# Mutations in a minibinder against a bacterial FeoA-like protein

The surface covered by the binder consisted of target strands, their adjoining loops and neighboring helices, and it mixed nonpolar with charged side chains. The target was a bacterial ferrous iron transporter FeoA-like domain-containing protein, and the 68-residue minibinder met it mainly through its first strand and first helix.

Target sequence: MAERVISAKDLRRGMRARIESVGDEEALHTRLLELGLIPGTEFKVTKIAPLGDPMELELRGYRLCVRQSEVECLRLVELD

Starting binder sequence: HRRREPTPYVFLIDADSRAEARRIVERSREFLRDHLSDAALAEVRRLGEAQIDAAEENFNLTFVVVQQ

Co-folded model of the target and the binder:
């Protein structure tokens, strides 16, 4: 299996992922685009709270503190 | 080697009430206590509360705190 497709609920500390697509929810879609969360963007999960929310994502140039529900619409590919 | 560049921390908060938004801000501060300076943690509260106070019905907050 060359690529493993995952979603936000599959994210774990230390995991790297690439955004394959952004879902159709228009309002959240616009906010994610403004943050640079677009297809092709890669990030690393640097921290997750014990209950799974919030989590810290490291992108190129910044870190993002989000709840799982806020990025649930992202279709992700797990990277090695 | 240059000194590490300031790190922007972006907060995306989606809440249904002012009280929930405040809880999320405080939970985020606790979550990042070992990653952010005391000054940055105070700024998270200040900016978060300012946006919460300005919001009417929808507490969808986005703000940035830069750690020096």
């Amino acid at each position: 299996m060359a690529e493993r497709v995952i979603s936000a609920k599959d994210l774990r500390r230390g995991m790297r992922a690439r955004i394959e697509s952004v879902g159709d929810e228009e309002a959240l879609h616009t906010r994610l685009l403004e943050l640079g969360l677009i297809p092709g963007t890669e990030f690393k999960v640097t921290k997750i709270a014990p209950l799974g929310d919030p989590m810290e994502l490291e992108l190129r140039g910044y870190r993002l503190c989000v709840r799982q529900s806020e990025v649930e619409c992202l279709r992700l590919v797990e990277l090695d | 080697h240059r000194r590490r560049e300031p790190t922007p921390y972006v907060f995306l908060i989606d809440a249904d009430s002012r009280a929930e938004a405040r809880r999320i801000v405080e939970r985020s501060r606790e979550f990042l206590r070992d990653h952010l300076s005391d000054a940055a943690l105070a700024e998270v509260r200040r900016l978060g509360e300012a946006q919460i106070d300005a919001a009417e019905e929808n507490f969808n907050l986005t703000f940035v705190v830069v750690q020096q």

All structures and mutation effects were computed predictions, and none was measured. Each variant was made from the best design so far and compared with it, and mutations were carried forward only where stated.

## 1. Positions 31 and 61

Together, F to W at position 31 and L to H at position 61 made the design a far poorer predicted binder. Binder F31, in the first helix, had rested against target K47, I48, A49, P54, M55, E56 and C65, while the backbone of binder L61, in the second strand, hydrogen-bonded to target R31. The variant could not be placed reliably on the target. Tryptophan may have been too large, but neither mutation was tested alone.

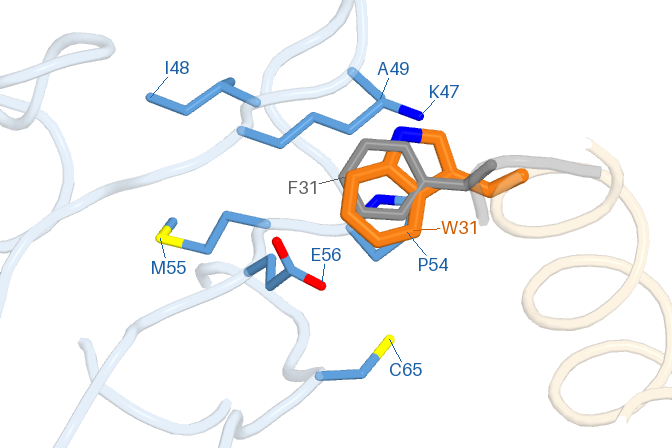
F to W at position 31, with the old side chain gray, the new one orange and target residues, including K47, P54 and C65, blue. The close-ups each come from a single predicted structure, whose polar contacts are dashed; the text goes by what most predictions agree on, which may be fewer bonds.

## 2. Position 12

L to N at position 12 sharply decreased predicted affinity. Binder L12, in the first strand, had contacted target R31, L35, V66 and E70 and paired its backbone with target C65. No dependable complex emerged with asparagine, whose polar amide probably suited this partly nonpolar patch poorly.

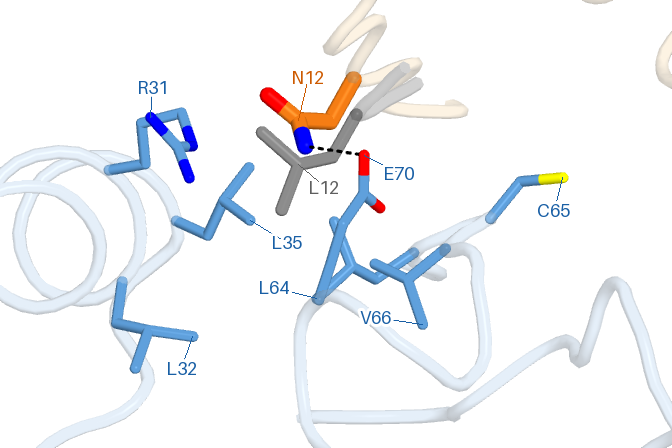
L to N at position 12, with target R31, L35, V66 and E70.

## 3. Position 13

I to K at position 13 seemed to strongly disfavor modelled complex formation. Binder I13, in the first strand, had hydrogen-bonded to target R31 through its backbone, and with lysine the binder's placement became uncertain. That contact did not explain the result, although isoleucine may have supported the binder's own fold.

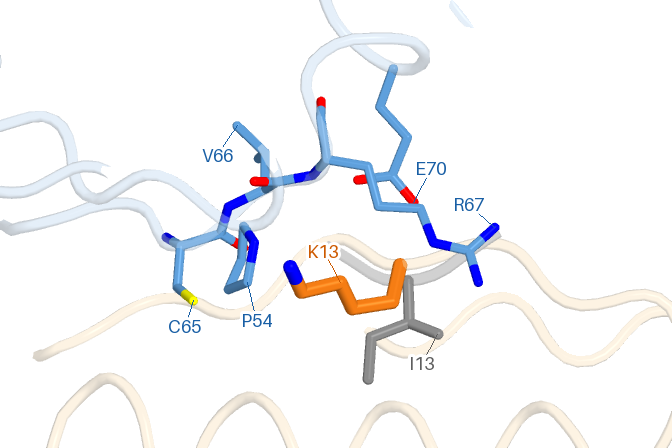
I to K at position 13, with target C65, V66, R67 and E70.

## 4. Positions 24 and 31

I to L at position 24 with F to S at position 31 was predicted to hinder binding. In the binder's first helix, L24 lay against target R67 as isoleucine had, whereas S31 retained only target P54 from the broad phenylalanine footprint. Loss of the ring was a plausible cause, though the mutations were not separated.

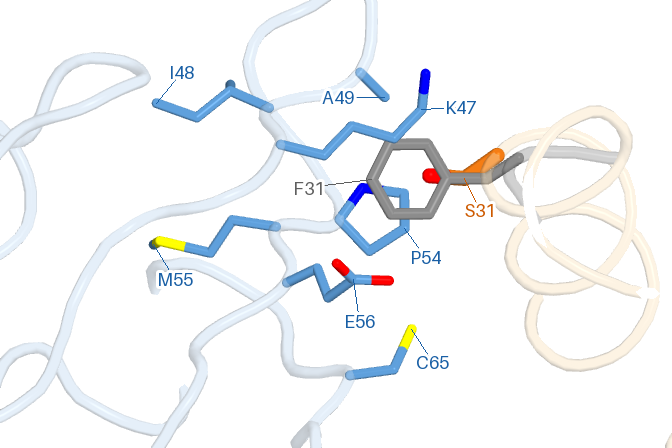
F to S at position 31, with target K47, A49, P54 and M55.

## 5. Position 14

D to L at position 14 made the design a poorer predicted binder. At this first-strand position, a backbone hydrogen bond to target E70 gave way to packing against target L28 and E70. Binder N60 gained a backbone hydrogen bond to target R31, but binder L12 lost its pairing with target C65, suggesting that the bulkier leucine shifted the strand.

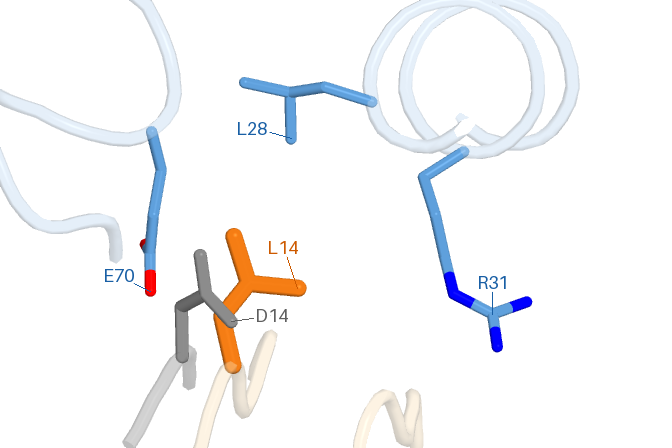
D to L at position 14, with target L28, R31 and E70.

## 6. Positions 28 and 31

S to K at position 28 with F to Y at position 31 greatly decreased computed affinity. In the binder's first helix, S28 had only grazed target C65, while F31 had packed extensively. No reliable arrangement was obtained afterward. Either the added charge or the added hydroxyl could have been difficult to bury.

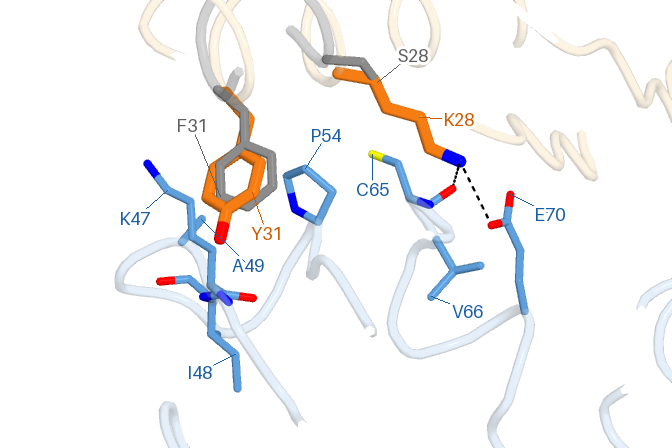
S to K at position 28 and F to Y at position 31, with target K47, P54 and C65.

## 7. Position 14

D to A at position 14 seemed to leave predicted complex formation unaffected. Binder A14 kept the backbone hydrogen bond to target E70 and also packed against that residue. The carboxylate therefore appeared dispensable, and the earlier penalty for leucine more likely reflected its bulk.

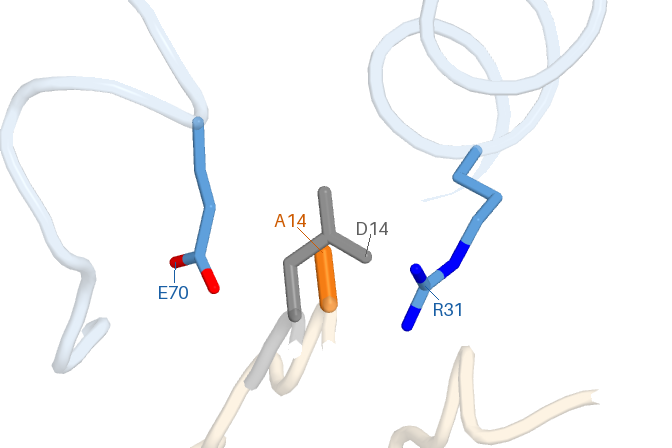
D to A at position 14, with target R31 and E70.

## 8. Positions 8 and 24

P to I at position 8 with I to Y at position 24 helped predicted binding, and both were carried forward. Binder I8, like proline, contacted target Y62 and paired with the backbone of target R63. Binder Y24 kept the packing against target R67 and added a hydrogen bond to its backbone. That bond or isoleucine's greater preference for strands could have contributed.

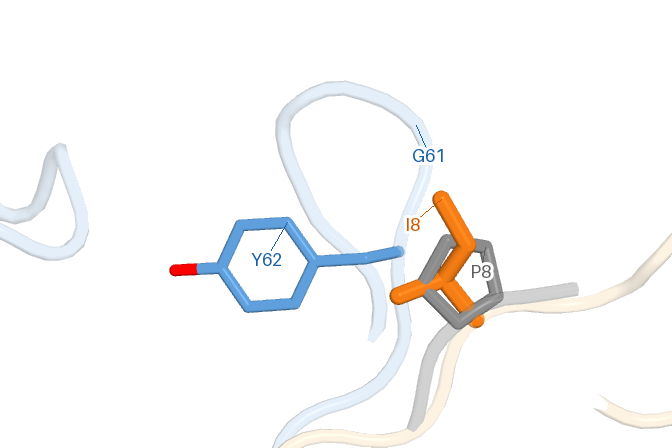
P to I at position 8, with target G61 and Y62.

## 9. Position 10

V to I at position 10 yielded a poorer predicted binder. This first-strand residue still contacted target Y62 and L64 and paired with target R63 and C65, and it now reached target L35. The contacts did not account for the decline.

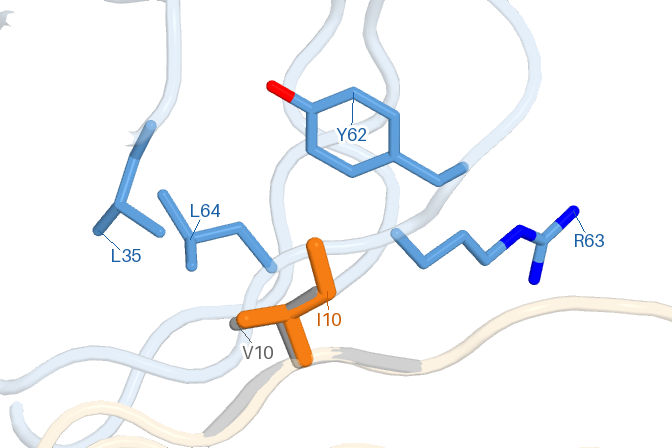
V to I at position 10, with target L35, Y62, R63 and L64.

## 10. Position 28

S to L at position 28 increased predicted affinity and was retained. Serine had scarcely reached target C65, whereas leucine settled against target P54. Binder L12 lost its contact with target R31 and its pairing with target C65, and binder D14 lost a backbone hydrogen bond to target R67. Nonpolar packing against the proline ring may have outweighed these losses.

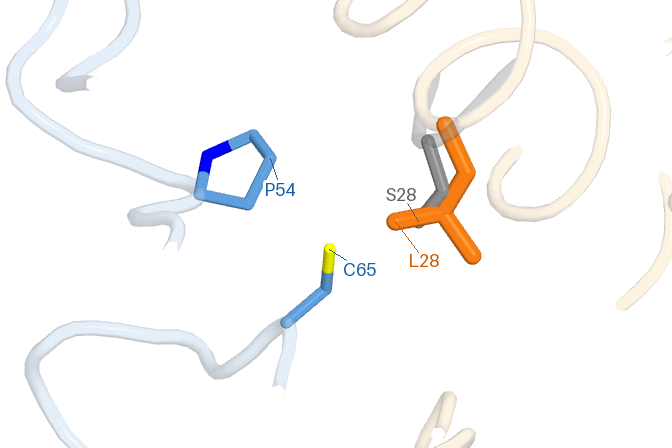
S to L at position 28, with target P54 and C65.

## 11. Position 13

I to E at position 13 appeared to strongly disfavor computed complex formation. Binder I13 had by then only brushed target R31, yet glutamate left no trustworthy complex. Both charges had now fared badly, pointing to a structural need for a nonpolar residue that target contacts did not reveal.

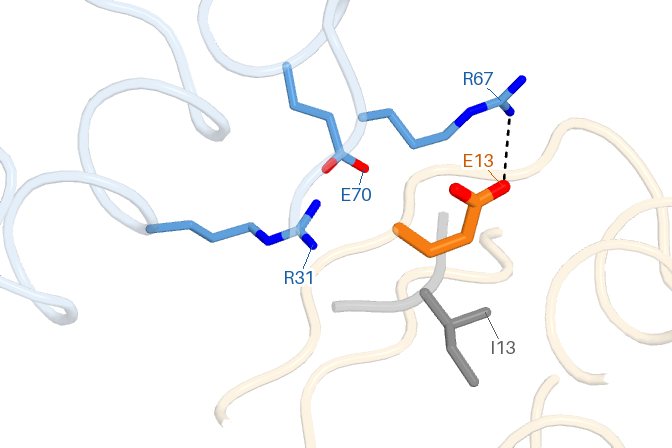
I to E at position 13, with target R31, R67 and E70.

## 12. Position 10

V to I at position 10, now alongside binder L28, was predicted to be roughly binding-neutral. Isoleucine again preserved the valine contacts and added target L35. Its effect thus seemed to depend on the surrounding sequence, but the extra contact brought no gain in either setting.

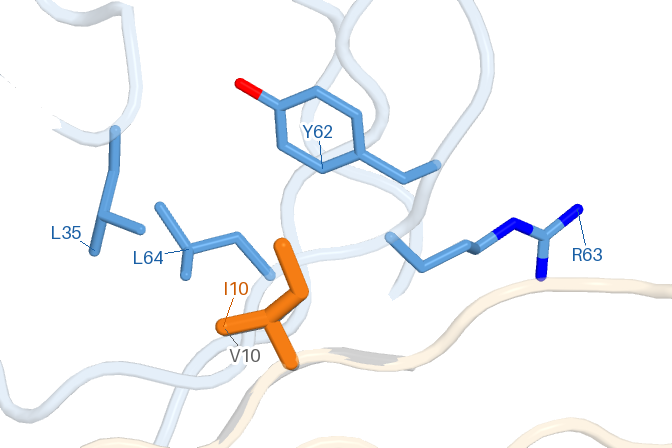
V to I at position 10, shown among target L35, Y62, R63 and L64.

## 13. Position 61

L to E at position 61 made the design a poorer predicted binder. The backbone hydrogen bond to target R31 dwindled to a marginal contact, and no salt bridge replaced it. Leucine may have held the second strand in a better position.

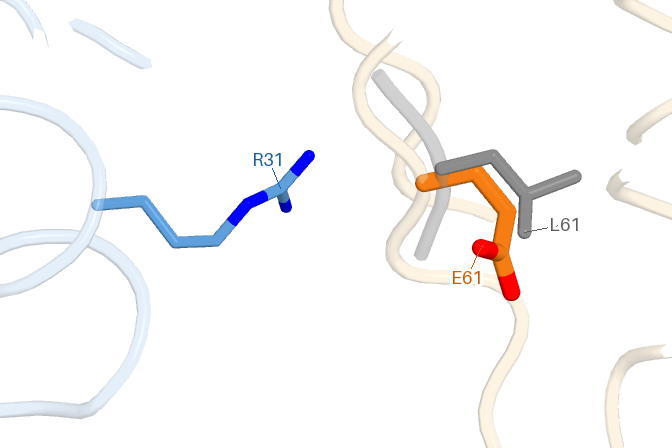
L to E at position 61, with target R31.

## 14. Position 28

L to F at position 28 did not appreciably alter modelled affinity. Phenylalanine kept the contact with target P54 and reached target C65 and V66. Binder L12 regained its contacts with target R31 and C65, and the binder D14 backbone hydrogen-bonded to target E70. Leucine apparently already supplied enough nonpolar bulk, and it remained.

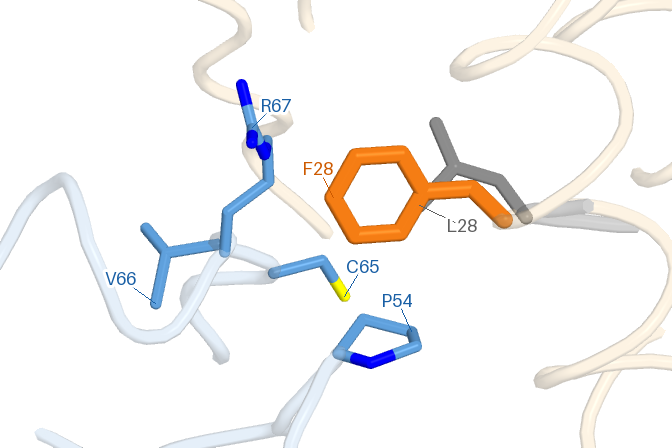
L to F at position 28, with target P54, C65, V66 and R67.

## 15. Position 11

F to I at position 11 seemed to disfavor predicted complex formation. Both side chains touched target C65 from the first strand, and binder L12 recovered its contacts with target R31 and C65. These contacts left the loss unexplained, although the ring may have packed better within the binder.

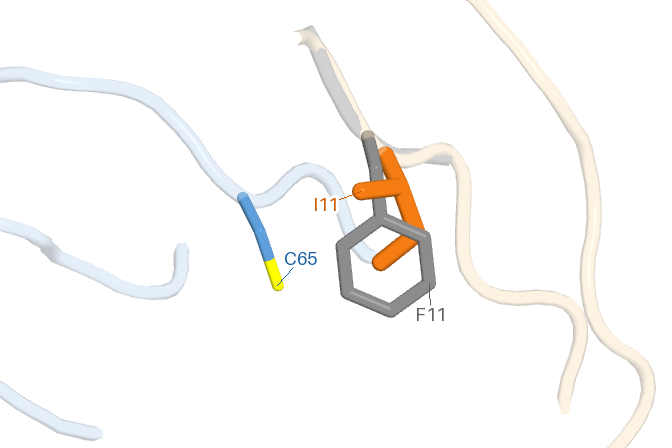
F to I at position 11, with target C65.

## 16. Position 31

F to Y at position 31, this time alone, severely hindered predicted binding. Tyrosine still touched target K47, A49 and P54 but lost I48, M55, E56 and the backbone hydrogen bond to K47. Binder H35 also lost its hydrogen bond to target E56, and contacts regained by binder L12 and D14 did not compensate. The site probably could not accommodate the added hydroxyl.

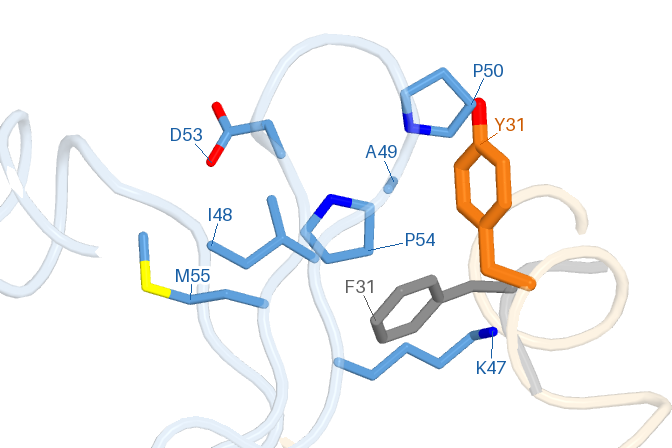
F to Y at position 31, with target K47, I48, A49, P54 and M55.

## 17. Position 35

H to E at position 35 made the design a better predicted binder and was kept. Binder H35, in the first helix, had leaned on target K47 and hydrogen-bonded to target E56. Glutamate instead formed salt bridges with target K47 and R63, and binder L12 again paired with target C65. Attraction to the basic residues presumably outweighed repulsion from nearby target E56.

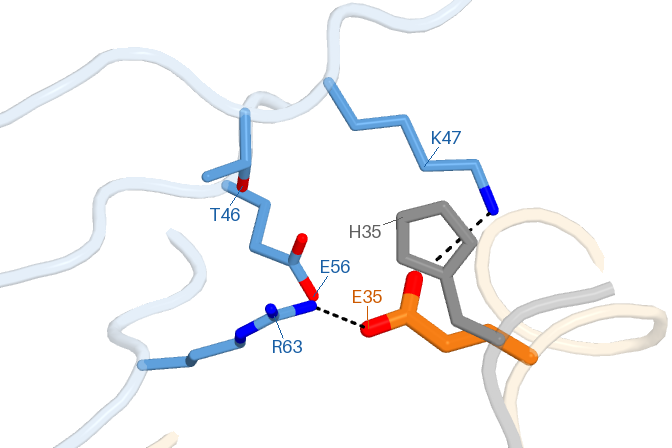
H to E at position 35, with target K47, E56 and R63.

## Final design and the target's preferences

The overall best design carried P to I at position 8, I to Y at position 24, S to L at position 28 and H to E at position 35. It was predicted to bind far better than the start, with a confidently modelled interface.

Final binder sequence: HRRREPTIYVFLIDADSRAEARRYVERLREFLRDELSDAALAEVRRLGEAQIDAAEENFNLTFVVVQQ

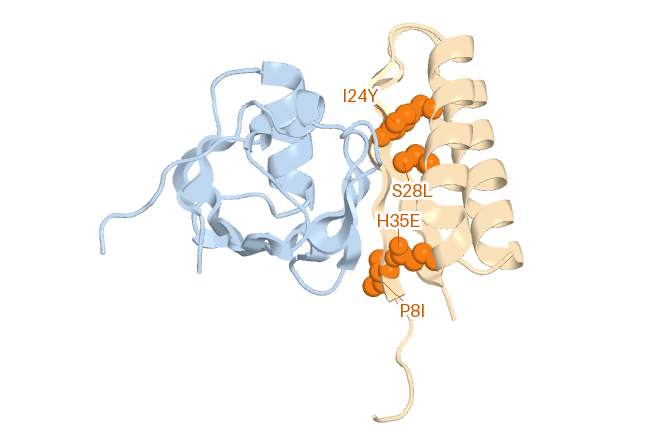
The final complex, with the target pale blue, the binder pale orange and side chains that differ from the start as orange spheres.

The predictions favored a binder strand whose backbone paired with target R63 and C65 through positions 8, 10 and 12. Along it, valine sufficed at 10, phenylalanine was preferred at 11, leucine at 12 and isoleucine at 13, and either aspartate or alanine suited 14. In the binder helix, they favored phenylalanine at 31, leucine or phenylalanine at 28, and glutamate at 35 facing target K47 and R63. Binder I8 and Y24 were supported only as a pair.

The predictions argued against asparagine at binder position 12, charge at 13, leucine at 14, glutamate at 61 and tyrosine at 31. Tryptophan and serine at 31 also fared poorly, though only tested alongside other mutations. Additional contacts alone did not reliably improve predicted binding.